# A nanobody against an antibiotic biosynthesis monooxygenase from Eubacteriales

The target is an antibiotic biosynthesis monooxygenase from Eubacteriales, and the sequence shown may be one domain of it.

Target sequence: MITIVSKNIVKEGKAEEFKALAKELIEESRKETGCISYNLNQDISNKNILTFIEEWEDKAAIDKHNKSAHFTSIVPKLGELREEKDLNLYIRV

The binder is a nanobody, numbered sequentially along the chain shown.

Starting binder sequence: DVQLQASGGGSVQAGGSLRLSCVASQNVDDFLEMGWYRQVPGSQRERVALIYSIVTFYAGSVEGRFTISRDNAKNSIYLQMNNLKPEDSAVYYCRAFDDEDYWGQGTQVTVSS

Here is the predicted structure of the unmutated complex.
């Protein structure tokens, strides 16, 4: 089981647009075989910080996700709405 | 056992370019994540770039100047470093991860003003 944490510092005034655009990405990702969970979380102290927390069964599931239509069409658009991104991968212990 | 061989370091003037190479002893697609880290004496290693699947990530200080890439046929990843600055001077390390951490030996990059 692999956890992906993707922290996005969204541009001022773009947080609602980011959430709206991410909605389809979340819904389609949850339908994928090997997706355990896929959620967008907002920092309670800074509403411009939006973090995806994802759980995947294995590397093969992640590889398929990253090549999916919903990933390749939406993720670049999310990139246009943020100033910074941080990305960390974890294995469950 | 996994081995990583990093190379391509050297001395260059500010504004110049270098390309680092890391050759793995197995297919680089087998790893969950690969990347480049750098370290100046007395500091912790900092992440410069990573690649997992088709996704790349860069530290803010190098974004737009550095490019990580993968060549599966050569079992290699690369770091193309353009518009180098004196603050990029460090020992650069190749890393691979699947369930265990694997590190290459460092390669020195020195950028003079």
């Amino acid at each position: 089981m692999i956890t992906i944490v993707s922290k996005n510092i969204v541009k001022e005034g773009k947080a609602e647009e980011f959430k709206a655009l991410a909605k389809e990405l979340i819904e389609e990702s949850r339908k994928e075989t090997g997706c355990i969970s896929y959620n967008l979380n907002q920092d309670i102290s800074n509403k411009n910080i939006l973090t995806f927390i994802e759980e995947w069964e294995d590397k093969a599931a992640i590889d398929k996700h990253n090549k999916s239509a919903h990933f390749t069409s939406i993720v670049p658009k999310l990139g246009e709405l943020r100033e910074e991104k941080d990305l960390n991968l974890y294995i469950r212990v | 056992d996994v081995q990583l061989q990093a190379s391509g370091g050297g001395s260059v003037q500010a504004g110049g370019s270098l390309r680092l190479s890391c050759v793995a002893s197995q297919n680089v697609d087998d790893f969950l994540e690969m990347g480049w880290y750098r370290q100046v004496p007395g500091s912790q290693r900092e992440r410069v770039a990573l690649i997992y699947s088709i996704v790349t990530f860069y530290a803010g200080s190098v974004e737009g100047r550095f490019t990580i890439s993968r060549d599966n046929a050569k079992n290699s990843i690369y770091l193309q470093m353009n518009n180098l600055k004196p603050e990029d001077s460090a020992v650069y390390y190749c890393r691979a991860f699947d369930d265990e951490d694997y590190w290459g030996q460092g390669t020195q990059v020195t950028v003079s003003s």

Every structure and binding outcome here comes from a structure prediction model; none is a laboratory measurement.

In the starting pose, the nanobody sits across a target surface built from helix residues (Lys59, Ile62, Asp63, Asn66, Phe71) and strand residues (Ile2 and Lys85 to Ile91). From CDR1, the backbone of binder Asp29 hydrogen-bonds to target Lys59, and Leu32 lies against Ile2 and Leu89. Framework Arg47 forms a salt bridge with target Asp86 and hydrogen-bonds to the backbone of Leu87. CDR2 supplies most of the rest: Tyr52 covers Ile4, Ile62, Leu87 and Leu89; Ser53 hydrogen-bonds to Asp63 and Asn66; Ile54 meets Asn66; Val55 meets Phe71; and Phe57 lies over Lys85, Asp86 and Leu87. CDR3 adds Phe97 against Ile91. This design is the first baseline.

1. The first mutant pairs two CDR1 substitutions, Asp30Glu + Leu32Tyr. Asp30 has no steady target contact, while Leu32 nestles against target Ile2 and Leu89. In the Asp30Glu + Leu32Tyr variant, the binder's predicted hold on the target is much weaker, and the baseline stays. The model settles on no reliable placement, so no new contacts can be read. Tyrosine may be too bulky for leucine's place, though the pairing leaves the cause open.

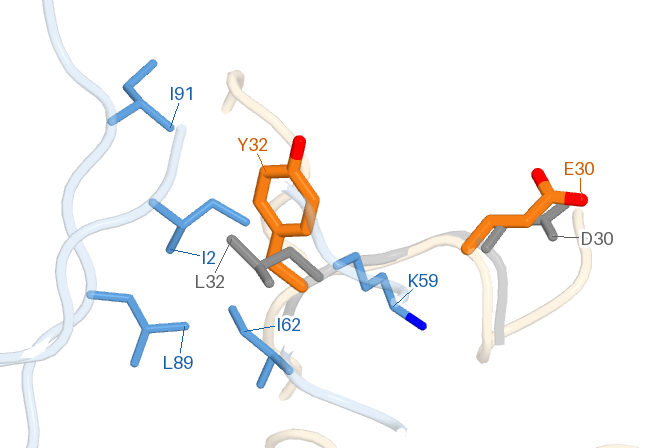
Asp30Glu + Leu32Tyr near target Ile2, Lys59 and Leu89, with old side chains gray, new ones orange and target residues blue. These views use one predicted model apiece and draw its polar contacts as dashes; the text follows the consensus of the predictions, so the two can differ.

2. Leu32Asn changes the same CDR1 position alone, again replacing the leucine that meets target Ile2 and Leu89. The predicted grip of the Leu32Asn variant on the target loosens greatly, and the baseline stays. The pose is again unreliable. A likely reason is that asparagine puts a polar amide where the target offers greasy side chains.

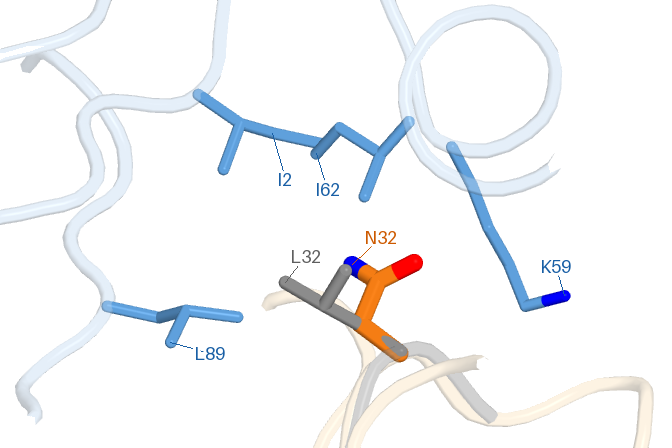
Leu32Asn laid onto the earlier design's pose, near target Ile2, Ile62 and Leu89.

3. Glu33Met falls at the end of CDR1, where Glu33 makes only marginal contact with target Leu89. If Glu33Met is applied to the binder, predicted binding will stay flat, and the baseline stays. Met33 has no steady target contact. With so little interaction there originally, the substitution probably has little to lose or gain.

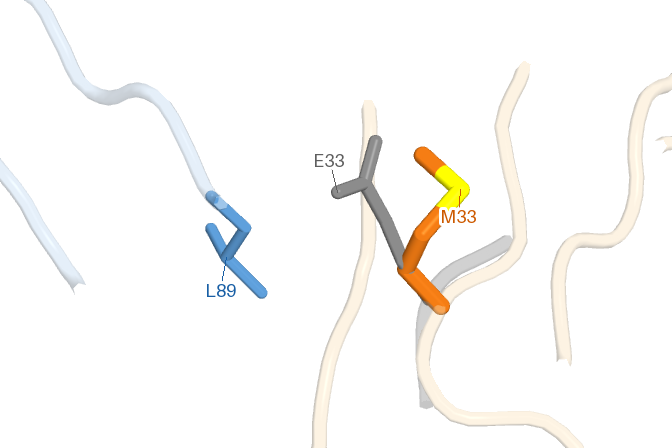
Glu33Met beside target Leu89.

4. Consider Ser53Lys, in CDR2, where the serine hydrogen-bonds to target Asp63 and Asn66 and rests against both. Relative to the baseline, the predicted affinity of this binder for the target is lowered sharply, and the baseline stays. The pose is lost. Lysine could in principle attract Asp63, so charge alone does not explain the result; its much greater length may be what fits badly.

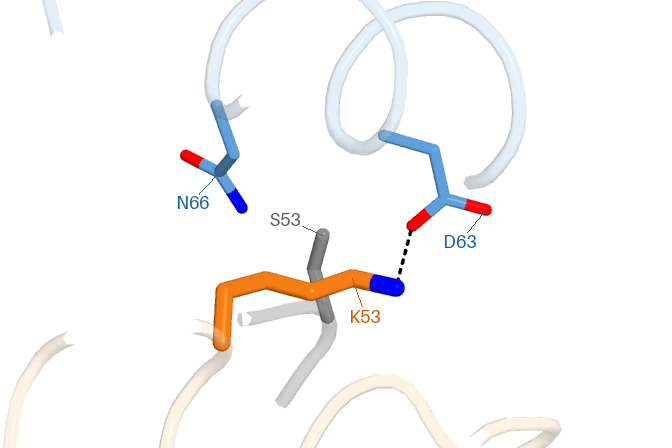
Ser53Lys facing target Asp63 and Asn66.

5. Phe57Asp, also in CDR2, replaces an aromatic ring that covers target Lys85, Asp86 and Leu87. After Phe57Asp, the binder is predicted to bind more tightly, by a plain margin, and this mutant becomes the baseline. Asp57 still touches Leu87 but sits near the like-charged Asp86, while binder Leu50 gains contact with Leu87. That new hydrophobic contact may help, but the contacts do not fully explain the gain.

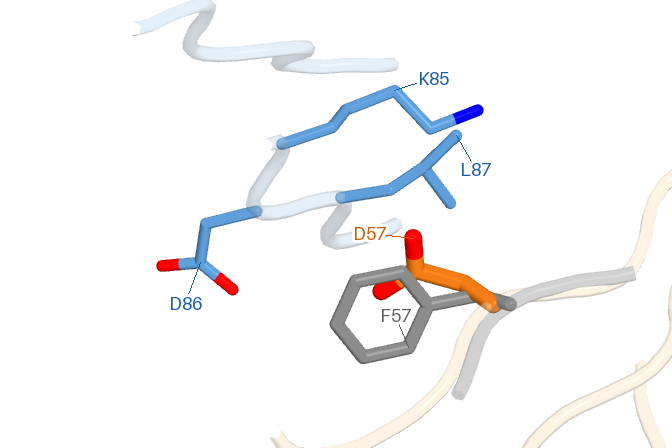
Phe57Asp among target Lys85, Asp86 and Leu87.

6. Tyr52Lys + Asp57Glu changes two CDR2 positions. Tyr52 covers target Ile4, Ile62, Leu87 and Leu89; Asp57 touches Leu87 near Asp86. Swapping in Tyr52Lys + Asp57Glu will leave the binder a much weaker binder of the target, the model predicts, and the baseline stays. Neither new residue has a dependable placement. A charged lysine is probably unwelcome among those hydrophobic residues, but the share owed to Glu57 is unknown.

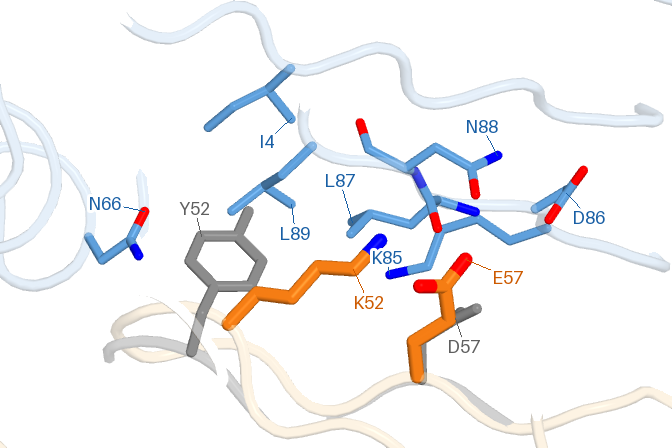
Tyr52Lys + Asp57Glu laid onto the earlier design's pose, near target Ile4, Lys85, Asp86, Leu87 and Leu89.

7. Tyr52Arg tests the first of those positions alone, removing the tyrosine that covers target Ile4, Ile62, Leu87 and Leu89. In the Tyr52Arg variant, the binder's predicted hold on the target is far weaker, and the baseline stays. No trustworthy pose emerges. As with lysine, a positive charge facing a hydrophobic patch is the likely problem.

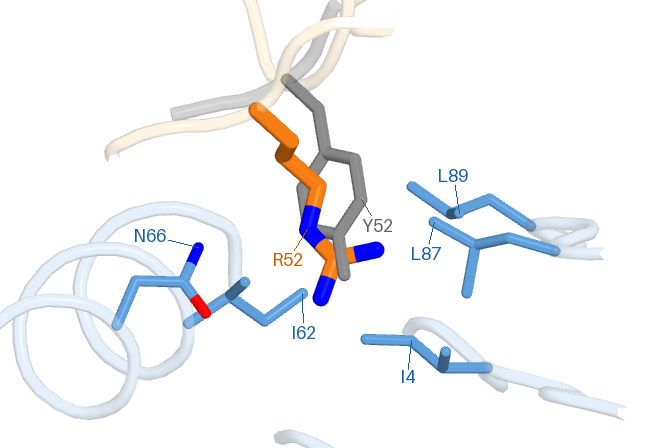
Tyr52Arg near target Ile4, Ile62, Leu87 and Leu89.

8. Ile54Val trims a CDR2 side chain that rests against target Asn66. The predicted grip of the Ile54Val variant on the target neither tightens nor loosens, and the baseline stays. Val54 makes only a slight contact with Asn66. The two side chains are similar in size and character, which probably explains the small effect.

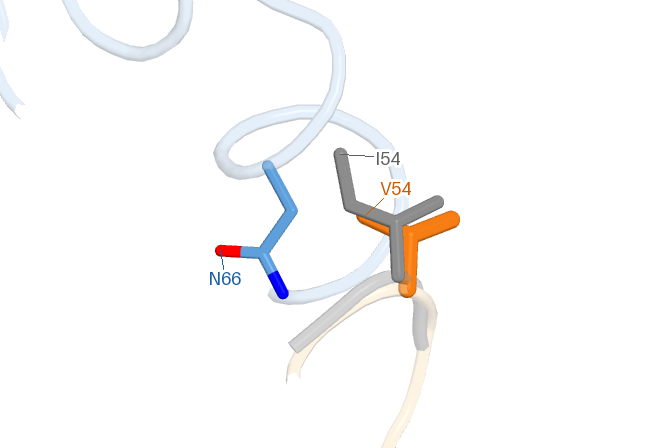
Ile54Val beside target Asn66.

9. Phe97Ser moves to CDR3, where the phenylalanine lies against target Ile91. If Phe97Ser is applied to the binder, predicted binding will go down by a large margin, and the baseline stays. Ser97 has no steady contact with the target. Serine is small and polar, so it probably cannot replace the ring's hydrophobic contact.

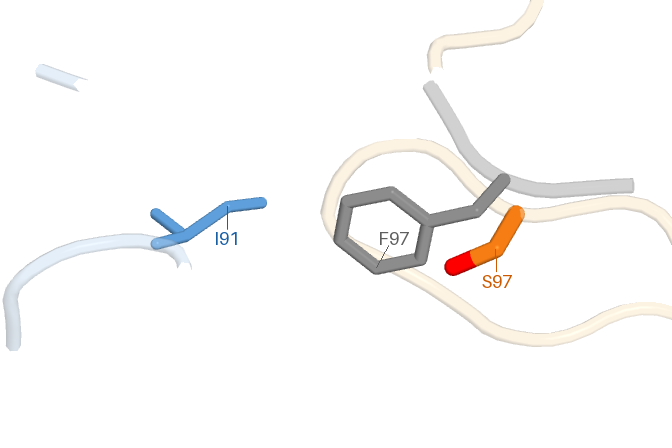
Phe97Ser beside target Ile91.

10. Consider Leu32Thr + Asp57Ser, joining CDR1 and CDR2. In the baseline, Leu32 contacts target Ile2, Lys59 and Leu89, while Asp57 touches Leu87 close to Asp86. Relative to the baseline, the predicted affinity of this binder for the target is greatly lowered, and the baseline stays. The pose is unreliable. Threonine offers less hydrophobic surface than leucine, a plausible contributor, but the two effects cannot be separated.

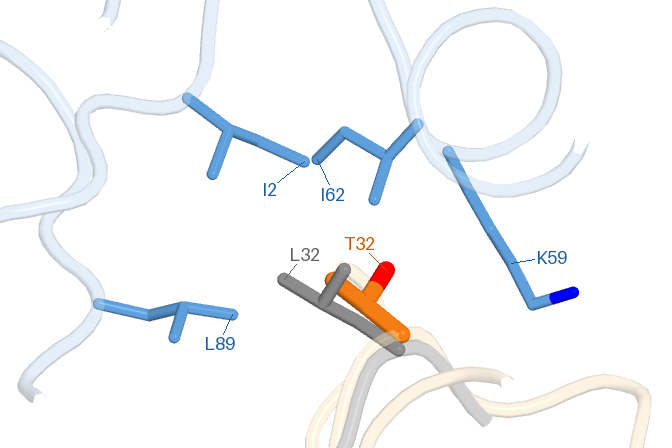
Leu32Thr, from the double mutant, near target Ile2, Lys59 and Leu89.

11. Ser53Tyr returns to the CDR2 serine, which now hydrogen-bonds to target Asn66 and rests against it. After Ser53Tyr, the binder is predicted to bind much more loosely, and the baseline stays. The model gives no dependable pose. Tyrosine keeps a hydroxyl group but adds a large ring, so size is again the likelier obstacle, as with lysine.

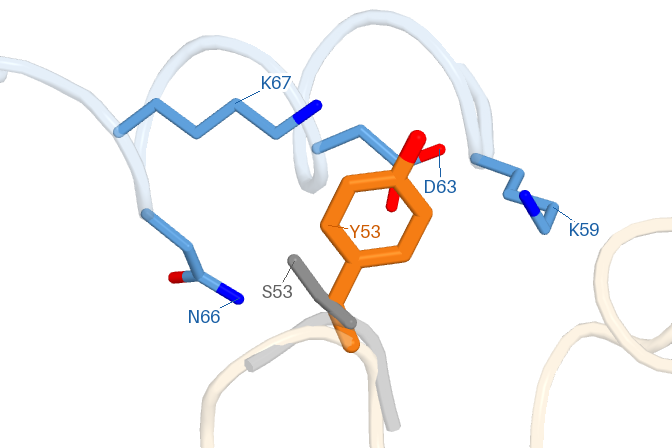
Ser53Tyr laid onto the earlier design's pose, near target Asp63 and Asn66.

12. Leu32Ser + Ile54Trp combines CDR1 and CDR2 substitutions. Leu32 contacts target Ile2, Lys59 and Leu89; Ile54 rests against Asn66. Swapping in Leu32Ser + Ile54Trp will leave the binder a far weaker binder of the target, by prediction, and the baseline stays. Neither residue can be placed reliably. Losing leucine's hydrophobic surface may contribute, while the effect of Trp54 remains unresolved.

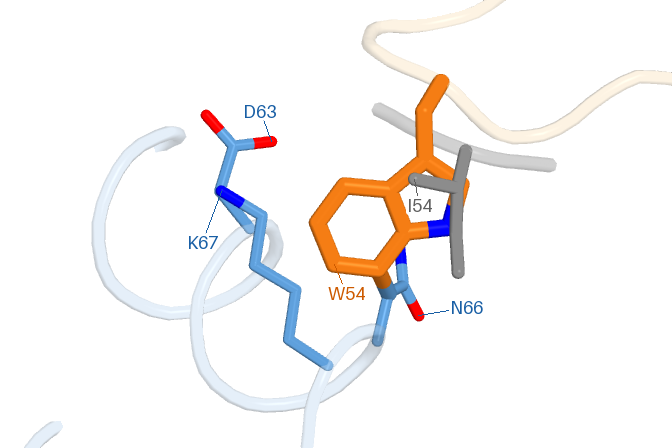
Ile54Trp, from the double mutant, near target Asp63 and Asn66.

13. Asp57Tyr + Asp99Glu spans CDR2 and CDR3. Asp57 touches target Leu87 near Asp86; Asp99 has no steady target contact. In the Asp57Tyr + Asp99Glu variant, the binder's predicted hold on the target is much weaker, and the baseline stays. Tyr57 covers Lys85, Asp86 and Leu87 and hydrogen-bonds to Asp86, and Glu99 grazes Ile91, but Leu50 loses Leu87. The bulky ring may disturb that neighboring contact, though the pair leaves this uncertain.

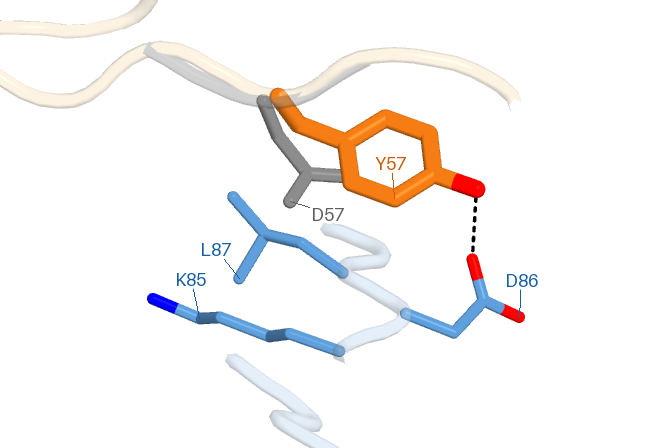
Asp57Tyr, from the double mutant, among target Lys85, Asp86 and Leu87.

14. Asp29Ile + Phe31Leu alters CDR1 twice. The backbone of Asp29 hydrogen-bonds to target Lys59, which Phe31 only grazes. The predicted grip of the Asp29Ile + Phe31Leu variant on the target loosens greatly, and the baseline stays. The pose is not dependable. Isoleucine also removes a negative charge near Lys59, which may matter, but neither substitution is isolated.

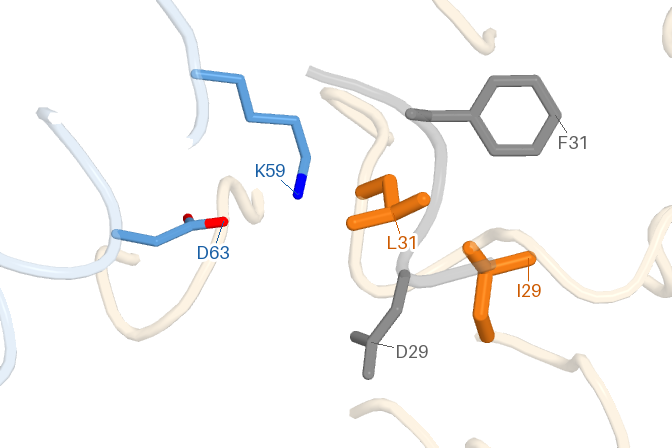
Asp29Ile + Phe31Leu laid onto the earlier design's pose, near target Lys59 and Asp63.

15. Tyr52Val + Phe97Tyr joins CDR2 and CDR3. Tyr52 covers target Ile4, Ile62, Leu87 and Leu89; Phe97 lies against Ile91. If Tyr52Val + Phe97Tyr is applied to the binder, predicted binding will go up, by a plain margin, and this mutant becomes the baseline. Val52 keeps only Leu89, Tyr97 just grazes Ile91, and Ser53 loses its hydrogen bond to Asn66. In return, the Thr56 backbone hydrogen-bonds to Lys85, and Asp57 settles against Asp86. Smaller, still hydrophobic Val52 may allow this rearrangement, but credit cannot be divided.

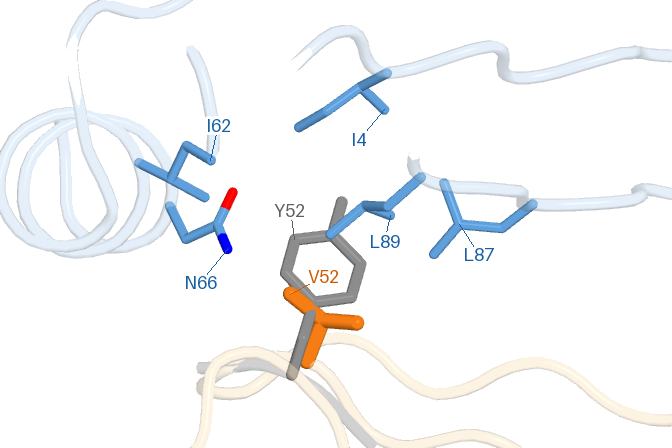
Tyr52Val, from the double mutant, near target Ile4, Ile62, Leu87 and Leu89.

16. Consider Leu32Gln + Tyr97Ile, in CDR1 and CDR3. Leu32 contacts target Ile2, Lys59 and Leu89, and Tyr97 grazes Ile91. Relative to the baseline, the predicted affinity of this binder for the target is lowered sharply, and the baseline stays. No reliable pose results. Glutamine's polar amide probably suits the hydrophobic contacts poorly, as asparagine's seems to, while the role of Ile97 is unclear.

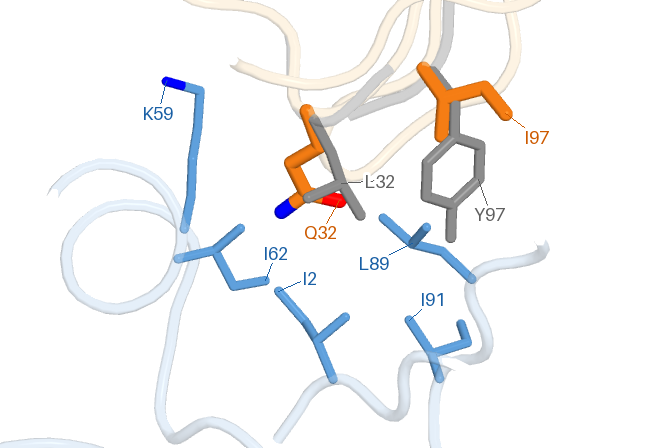
Leu32Gln + Tyr97Ile laid onto the earlier design's pose, near target Ile2, Leu89 and Ile91.

The overall best is the Tyr52Val + Phe97Tyr mutant, which also carries Phe57Asp. It is predicted to bind far better than the starting design. In its modelled interface, Asp57 forms a salt bridge with target Lys85 and hydrogen-bonds to the backbone of Leu87, despite the nearby Asp86.

Final binder sequence: DVQLQASGGGSVQAGGSLRLSCVASQNVDDFLEMGWYRQVPGSQRERVALIVSIVTDYAGSVEGRFTISRDNAKNSIYLQMNNLKPEDSAVYYCRAYDDEDYWGQGTQVTVSS

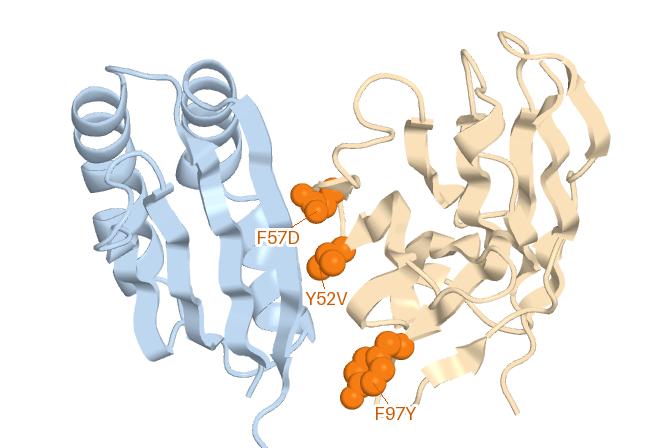
The whole final complex, with the target pale blue, the binder pale orange and the side chains that differ from the start shown as orange spheres.

What this target wants from a binder, as far as the predictions show, is a hydrophobic center with well-placed polar contacts around it. Position 32 favors leucine against Ile2 and Leu89: asparagine fails alone, and every other replacement fails within a pair. Position 52 favors an uncharged side chain with hydrophobic surface; tyrosine works, valine appears in the best design, and arginine fails alone. Position 53 favors small serine over lysine or tyrosine. Position 54 accepts isoleucine or valine near Asn66, while tryptophan is untested alone.

At position 57, aspartate is favored over phenylalanine, and its final contacts suit Lys85. Glutamate, serine and tyrosine appear there only in losing pairs, so their own effects stay uncertain. Position 97 favors an aromatic residue near Ile91: phenylalanine serves, tyrosine appears in the best design, and serine fails alone. Arg47, paired with Asp86, and the Asp29 backbone contact with Lys59 look worth keeping, though neither is tested in isolation. The predictions advise against polar replacements at 32, positive charge at 52 and bulk at 53, and against judging a substitution by its number of contacts alone.